# Designing a minibinder for a Streptomyces tetratricopeptide repeat protein

The target is a tetratricopeptide repeat protein from Streptomyces, possibly a single domain of it.

Target sequence: LRARHSHANWTGKAGDAAQARDLFAALVTDRARVLGPDHPHTLAARVHHARWTGDAGDPAQARDLWATLVTDRVRVLGADHPDTLRARHSHANWTGKAGDAAQARDLFAALVTDRGRVLGPDHPHTLSARREQASWTRQAGSARDTYS

Starting binder: MPLSPEKQARTARLARSLLQQGKTPEEADLIIYKALGLRYMADTLEEVWAIIEDAEEELAEERQ

The predicted pose of the binder on its target:
């Protein structure tokens, strides 16, 4: 009985991101009930639910799912834990994809600071956050021209 | 998706192998980036990490 996680991923890779999203949502519910809401396998299912939600074309809901994951990983693992920092990266990414380039820029700026402190300024993940901050900064400049 | 299907498959195979050798997910992440010559971009980082978590979950289900 391996199979619900693998089946859900295969469904998404076969091109049905909405079904993958729904399969992972159900898996989250079942694992939270059986294993508890903070169990590593429950949190892993939530990551994939958020991933496939974004790929199914709902970046705002993906952003919100990742924001909740950040909060929970800070509580369970601490603010500096690698899994917490990865969740922050994905939250910032989906914030930008949901249309809020200025907030994505600011989230990546904070992440650059924290990854620089935790991992070093030249660590590949720190550099990735810096590159994304620059990208979203450019997009925030363009979006500002359309606000009234 | 930023990774080609071929690189996705290679990443999945390497992630599974590294986890079976006892590497942590963080160690596997850095090894995969180096071995496959990947660039550190947001979409690639998220995708590689998702592949590692898939492999970790599959191995855990096989043991239990």
């Amino acid at each position: 009985l391996r199979a619900r996680h693998s089946h859900a991923n295969w469904t998404g890779k076969a091109g049905d991101a909405a079904q993958a999203r729904d399969l992972f949502a159900a898996l989250v519910t079942d694992r939270a009930r059986v294993l508890g809401p903070d169990h590593p396998h429950t949190l892993a299912a939530r990551v994939h639910h958020a991933r496939w939600t974004g790929d199914a074309g709902d970046p705002a809901q993906a952003r919100d799912l990742w924001a909740t994951l950040v909060t929970d990983r800070v509580r369970v693992l601490g603010a500096d834990h690698p899994d917490t920092l990865r969740a922050r990266h994905s939250h910032a990414n989906w914030t930008g994809k949901a249309g809020d380039a200025a907030q994505a820029r600011d989230l990546f700026a904070a992440l650059v600071t924290d990854r620089g402190r935790v991992l070093g300024p030249d660590h590949p993940h720190t550099l990735s956050a810096r590159r994304e901050q620059a990208s979203w900064t450019r997009q925030a400049g363009s979006a500002r021209d359309t606000y009234s | 998706m930023p990774l080609s299907p071929e690189k996705q498959a290679r990443t999945a195979r390497l992630a599974r192998s590294l986890l079976q050798q006892g590497k942590t997910p963080e160690e596997a992440d850095l090894i995969i980036y180096k071995a496959l010559g990947l660039r550190y971009m947001a979409d690639t980082l998220e995708e590689v990490w998702a592949i590692i978590e898939d492999a970790e979950e599959e191995l855990a289900e096989e043991r239990q």

Every structure and binding outcome here is a computer prediction, and none has been measured.

## 1. Asp43Leu

Q: True or false: the Asp43Leu design is predicted to bind less tightly than its parent, the starting binder.

A: False; predicted binding is roughly equal. The change swaps an acid for a hydrophobic side chain in the binder's third helix. Neither version can be placed reliably on the target, so there are no contacts to compare. The parent stays.

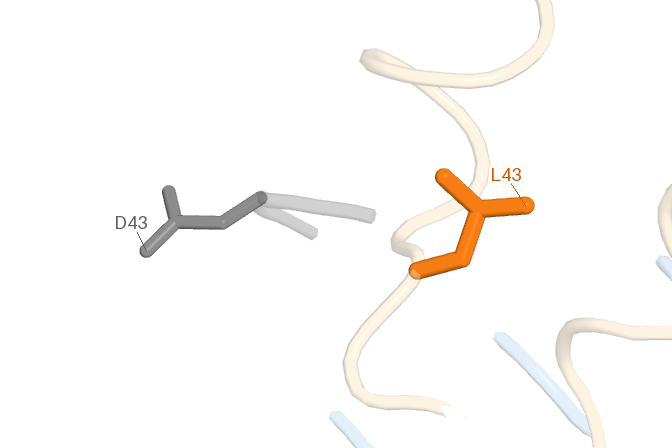
Asp43Leu, with the old binder overlaid on the new pose, the old side chain gray and the new one orange; target residues, blue in these close-ups, are too distant to appear. These views use one predicted model apiece and draw its polar contacts as dashes; the text goes by what most predictions agree on, which may be fewer bonds.

## 2. Ala42Asn

Q: Is Ala42Asn expected to enhance or reduce affinity?

A: It is expected to do neither. Asparagine adds a polar amide early in helix 3, but the binder's placement remains uncertain, and the change is dropped.

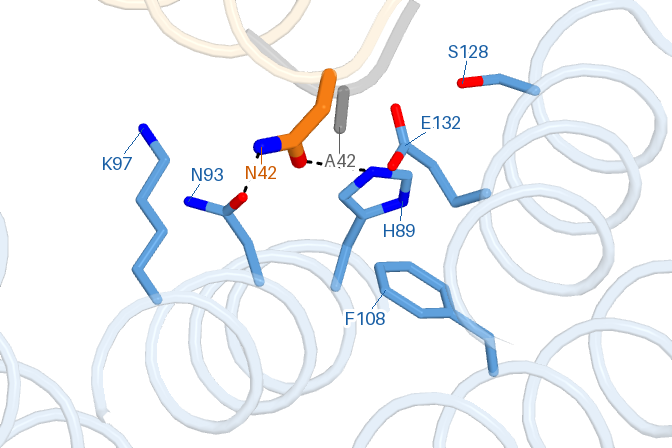
Ala42Asn with target residues including His89, Asn93 and Glu132.

## 3. Ala42Ser

Q: Does Ala42Ser improve, impair or maintain predicted binding?

A: It likely improves it. The binder now settles into a defined pose. Its Ser42 hydrogen-bonds to the target's His89 and Glu132, rests against Asn93 and Glu132, and also bonds to Glu132 through the backbone. A small hydroxyl seems to suit this polar site where the bulkier amide does not. This design becomes the parent.

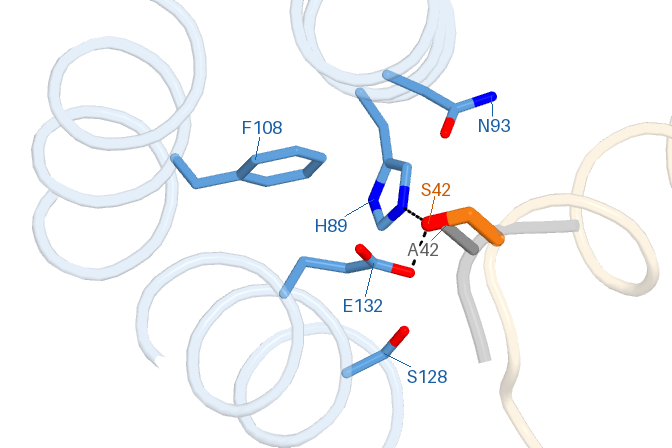
Ala42Ser with target residues including His89, Asn93 and Glu132.

## 4. Asp29Glu

Q: True or false: Asp29Glu weakens predicted binding relative to the parent.

A: False; it is predicted to bind far more tightly. In binder helix 2, Asp29 hydrogen-bonds to the target's His125. Glu29 keeps that bond and adds a salt bridge to target Arg86, probably because the extra methylene brings the charge within reach.

Other contacts shift too. Binder Glu46 now lies against target Arg51, binder Asp54 meets target His5, and binder Glu57 moves from His5 to His41. Binder Glu26 and Ser42 lose their packing against target Pro82 and Glu132, respectively. Glu29 is carried forward.

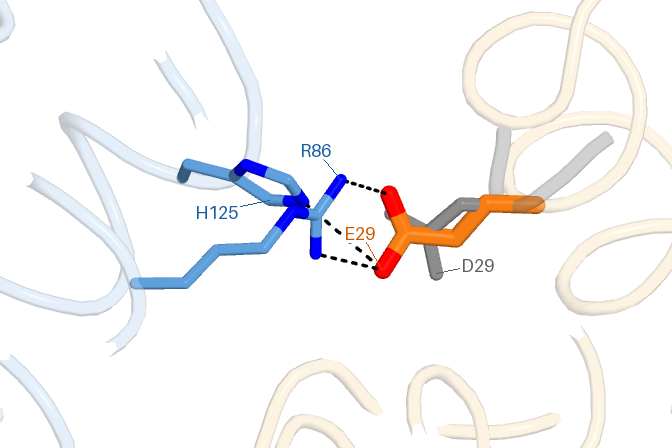
Asp29Glu with the target's Arg86 and His125.

## 5. Glu46Pro

Q: Should we expect Glu46Pro to raise or lower affinity?

A: We should expect it to lower affinity sharply. The parent's Glu46, in helix 3, lies against the target's Arg51 and Trp66 and hydrogen-bonds to Trp66, Ser90 and Trp94. With proline, no reliable pose remains. Proline cannot make those side-chain bonds and may also distort the helix. Glu46 stays.

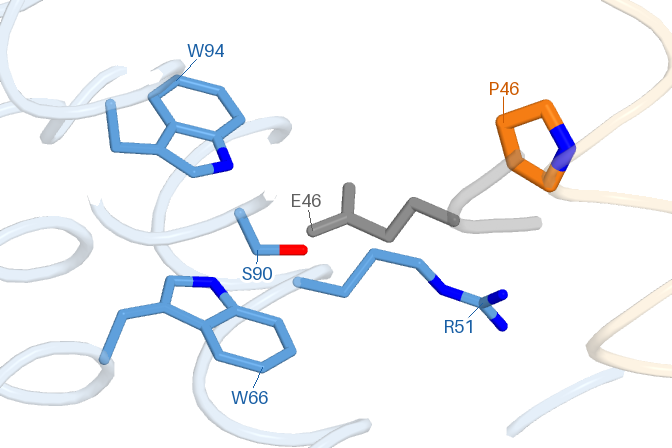
Glu46Pro with the target's Arg51, Trp66, Ser90 and Trp94.

## 6. Ala50Leu

Q: What is your estimate for Ala50Leu: better binding, worse or unchanged?

A: Predicted binding is about unchanged. Ala50 in binder helix 3 touches the target's Arg51, and leucine extends that contact to Val47 and His48. Meanwhile, binder Glu46 loses its hydrogen bond to target Trp66. There seems to be room for a larger side chain but no net reward, so the parent keeps alanine.

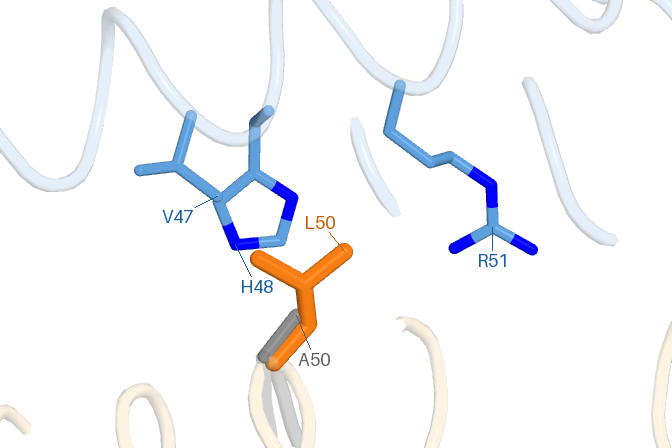
Ala50Leu with the target's Val47, His48 and Arg51.

## 7. Ser42Ala

Q: True or false: with Glu29 in place, Ser42Ala is predicted to bind less tightly than the parent.

A: True. Alanine still sits against the target's Asn93 and Glu132, with a backbone hydrogen bond to Glu132, but the hydroxyl's bonds to His89 and Glu132 are gone. The bond from binder Glu46 to target Trp66 also disappears. This reversal suggests that the hydroxyl contributes even when the binder can dock without it. Ser42 is retained.

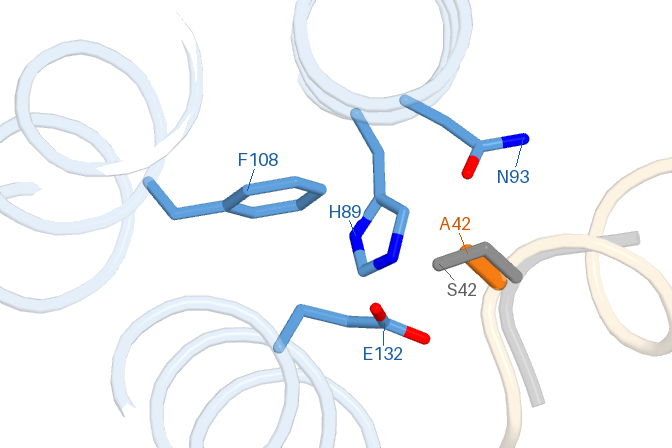
Ser42Ala with target residues including His89, Asn93 and Glu132.

## 8. Glu47Arg

Q: Is Glu47Arg expected to be affinity-enhancing or affinity-reducing?

A: It is expected to be reducing. Glu47 in binder helix 3 only grazes the target's Arg51, whereas arginine forms a salt bridge with target Asp55. However, the neighboring binder residue Glu46 loses both its packing on Arg51 and its hydrogen bond to Trp66. A positive charge near Arg51 may disturb more than the new bridge repays. The parent stays.

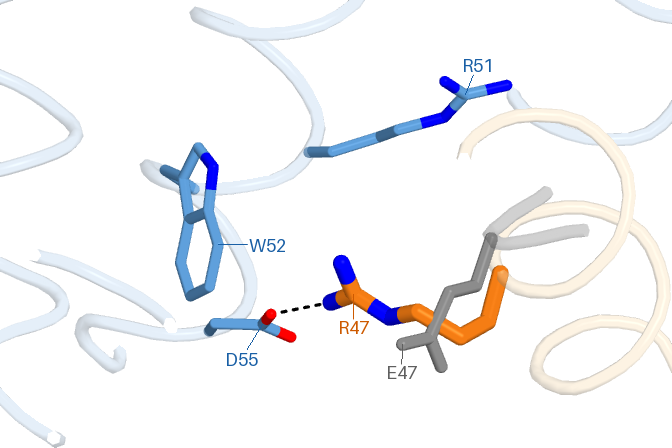
Glu47Arg with the target's Arg51, Trp52 and Asp55.

## 9. Tyr40Ser

Q: Is Tyr40Ser likely to improve, impair or maintain binding?

A: It is predicted to impair binding severely. Tyr40, in the binder loop before helix 3, lies against the target's Pro124 and His125 and makes backbone hydrogen bonds to Ser128 and Arg131. Serine keeps only a faint contact with Arg131. Binder Asp43 and Asp54 also lose hydrogen bonds to target Asn93 and His48, respectively. The ring probably both covers target surface and positions the loop for its backbone bonds. Tyr40 stays.

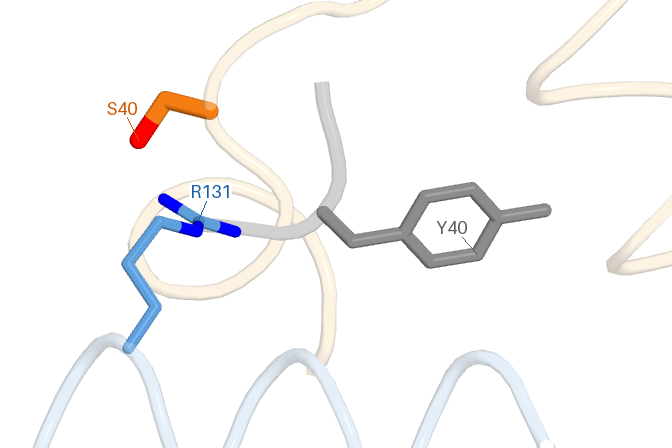
Tyr40Ser with the target's Arg131, the old binder overlaid on the new pose.

## 10. Glu53Asp

Q: True or false: Glu53Asp gives weaker predicted binding than the parent.

A: True, it is predicted to be weaker. Glu53 in binder helix 3 sits close to a like charge, the target's Asp83. The shorter aspartate avoids that approach but only brushes Val47, His48 and Arg86.

Binder Glu46 also loses its contacts with target Arg51 and Trp66. Binder Glu29 gains packing on target His125, and binder Glu26 meets target Pro82 while nearing Asp83. Shortening the acid apparently leaves nothing useful in its place, and the change is dropped.

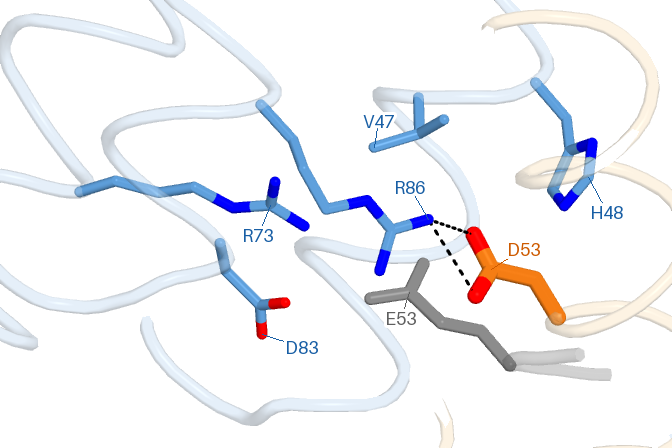
Glu53Asp with target residues including Val47, His48, Asp83 and Arg86.

## 11. Glu46Ser

Q: Would you expect Glu46Ser to enhance affinity or reduce it?

A: It is expected to reduce it greatly. Serine makes only slight contact with the target's Arg51 and none of glutamate's bonds to Trp66, Ser90 and Trp94. Binder Asp43 also loses its bond to target Asn93. Serine is polar but probably too short for this site, which suggests that proline's loss is not solely a backbone effect. The parent stays.

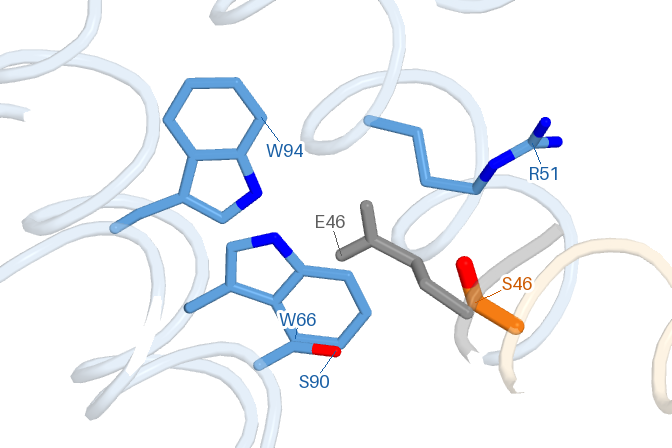
Glu46Ser with the target's Arg51, Trp66, Ser90 and Trp94.

## 12. Glu46Arg

Q: Does Glu46Arg help, harm or preserve predicted binding?

A: It likely harms it badly. Glutamate's contacts give way to a binder with no dependable pose. Arginine has ample length, but it would bring positive charge beside the target's Arg51, and it cannot accept hydrogen bonds from the target's tryptophans. Reach alone appears insufficient, and Glu46 remains.

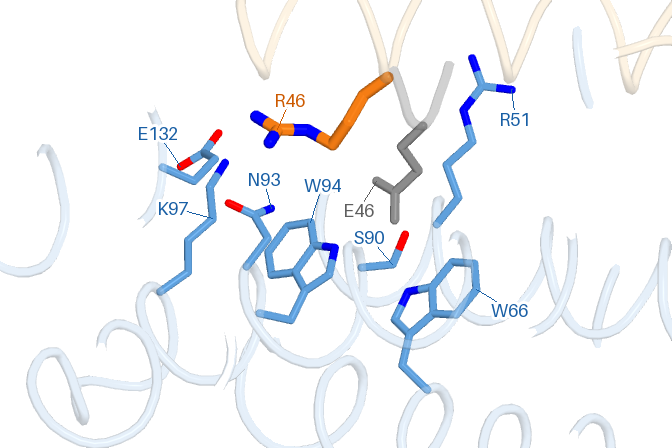
Glu46Arg with target residues including Arg51, Trp66, Ser90 and Trp94.

## 13. Glu46Gln

Q: True or false: the Glu46Gln design is modelled as binding less tightly than the parent.

A: True, and by a wide margin. Glutamine preserves the packing on the target's Arg51 and Trp66 and the hydrogen bond to Trp94, but loses the bonds to Trp66 and Ser90. New contacts from binder Trp49 to target Val47 and from binder Glu26 to target Pro82 do not compensate, and Glu26 also nears target Asp83.

Because glutamine nearly matches glutamate in shape, the site probably needs the carboxylate itself, a charged hydrogen-bond acceptor near Arg51. That reading also fits proline, serine and arginine. The parent stays.

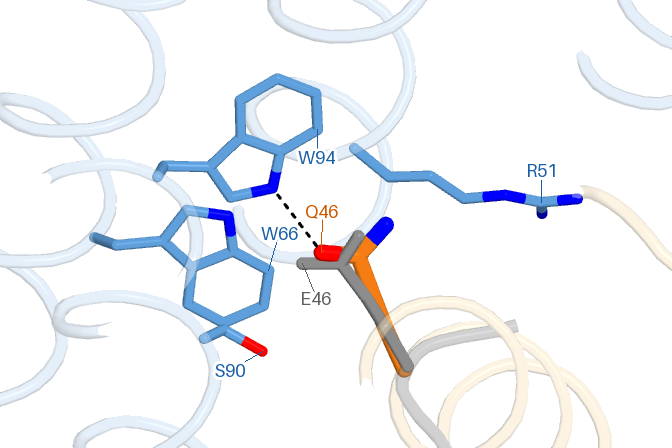
Glu46Gln with the target's Arg51, Trp66, Ser90 and Trp94.

## 14. Met41Thr

Q: Is Met41Thr expected to strengthen or weaken binding?

A: It is expected to strengthen it. Met41, in the binder loop, has no consistent target contact, and threonine only skims the target's Ser128. Binder Leu45 gains packing on target His125, while binder Asp43 and Glu46 lose their bonds to target Asn93 and Trp66, respectively. These contacts do not clearly explain the gain, though threonine may favor a useful loop shape. This design becomes the parent.

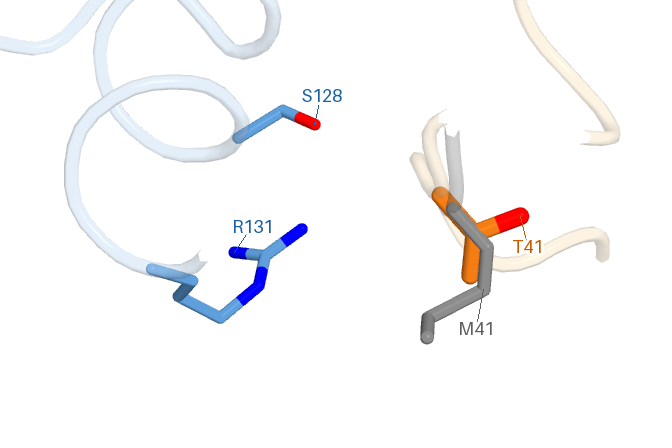
Met41Thr with the target's Ser128 and Arg131.

## 15. Glu53Leu

Q: Estimate whether Glu53Leu improves, impairs or maintains binding.

A: The prediction is that it improves binding. Leucine removes the binder's acid from beside the target's Asp83 and nestles against target Ala44 and Val47. Binder Glu26 gains a salt bridge to target Arg86 and packing on Pro82, although it comes close to Asp83.

Aspartate at position 53 also escapes Asp83 yet fares worse, so the benefit plausibly involves matching a hydrophobic patch with a hydrophobic side chain. Leu53 is carried forward.

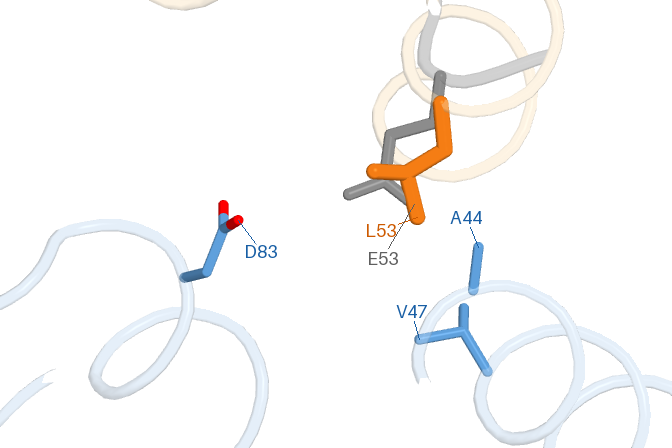
Glu53Leu with the target's Ala44, Val47 and Asp83.

## 16. Asp54Ser

Q: True or false: Asp54Ser is predicted to loosen binding relative to the parent.

A: False; predicted binding is about the same. Asp54 in binder helix 3 hydrogen-bonds to the target's His5, Asn9 and His48 and leans on His5, while serine scarcely reaches them. Binder Glu61 also loses its salt bridge to target Arg2.

In exchange, binder Glu47 forms a salt bridge with target Arg51, and binder Glu57 meets target His5. These gains may offset the losses, or Asp54's bonds may be worth less than they appear. The parent stays.

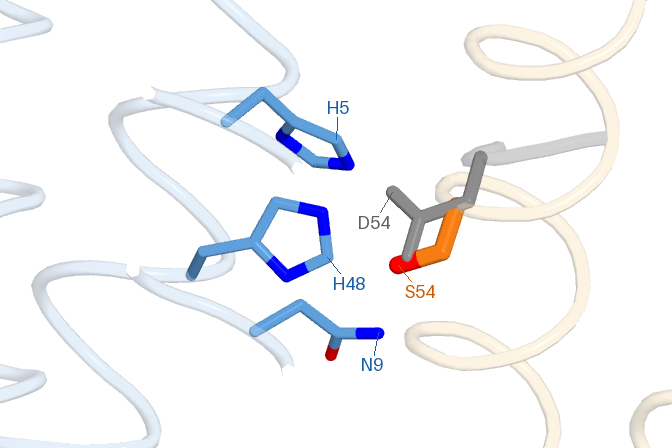
Asp54Ser with the target's His5, Asn9 and His48.

## 17. Glu29Lys

Q: Is the expected effect of Glu29Lys enhancing or reducing?

A: The expected effect on affinity is strongly reducing. Lysine gives up the salt bridge to the target's Arg86 and the hydrogen bond to His125, leaving only glancing contact with Asp83 and His125. Binder Glu26 loses its own bridge to Arg86, and a new backbone bond from binder Leu45 to Arg86 does not rescue the design. Together with the aspartate result, this suggests that position 29 needs both negative charge and reach. Glu29 stays.

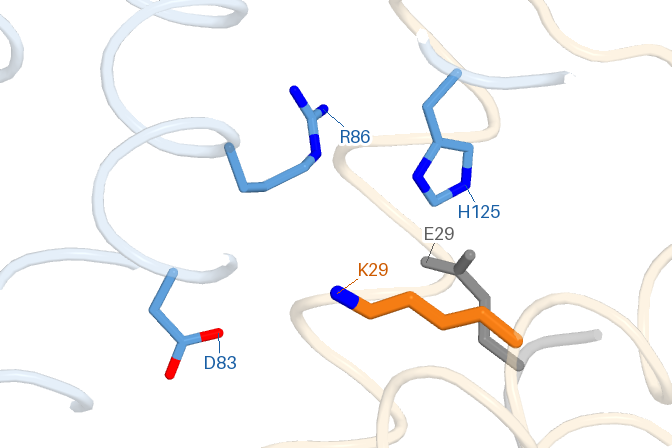
Glu29Lys with the target's Asp83, Arg86 and His125.

## 18. Glu26Asp

Q: Will Glu26Asp improve, impair or maintain predicted binding?

A: It likely maintains it. In binder helix 2, either acid rests on the target's Pro82 and forms a salt bridge with Arg86. Aspartate also avoids the like charge of target Asp83, but without a clear benefit. Length seems to matter less here than at position 29, and the parent is kept.

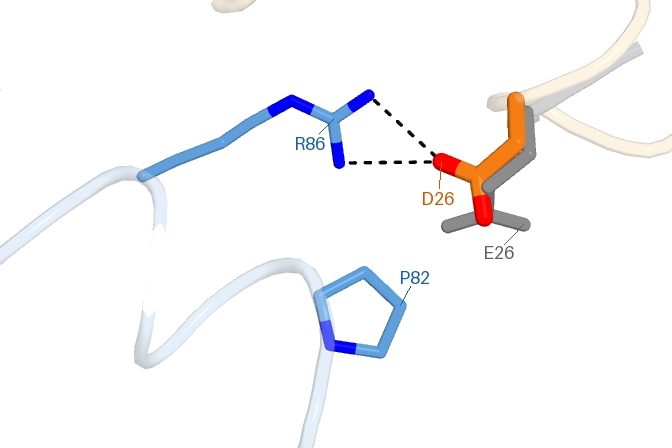
Glu26Asp with the target's Pro82 and Arg86.

## What the predictions favor

The best design is number 15, which carries Asp29Glu/Met41Thr/Ala42Ser/Glu53Leu. It has a confidently modelled interface and is predicted to bind far better than the starting binder.

Final binder: MPLSPEKQARTARLARSLLQQGKTPEEAELIIYKALGLRYTSDTLEEVWAIILDAEEELAEERQ

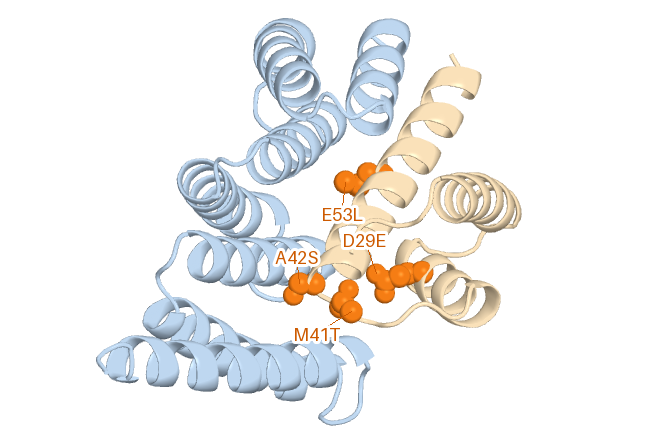
The final complex, with the target pale blue, the binder pale orange and the side chains that differ from the start as orange spheres.

The predictions most strongly favor three binder residues: Glu46 among the target's Arg51, Trp66, Ser90 and Trp94; Glu29 reaching Arg86 and His125; and Tyr40, with its ring against Pro124 and His125. They also favor a small hydroxyl at binder position 42 for target His89 and Glu132, hydrophobic leucine at 53 for target Ala44 and Val47, and, for less clear reasons, threonine at 41.

Binder Trp49 sits among the target's Val47, Trp66, Arg73, Asp83, Arg86 and Ala87, while binder Asp43, Glu57 and Glu61 form salt bridges with target Lys97, Arg31 and Arg2, respectively. None of these is changed in a docked parent, so their importance is untested. Binder positions 26, 50 and 54 tolerate the alternatives tried.

The predictions argue against positive charge at binder positions 29, 46 and 47, an acid at 53, and shrinking Tyr40 to serine. They disfavor every replacement tried for Glu46, even one as similar as glutamine.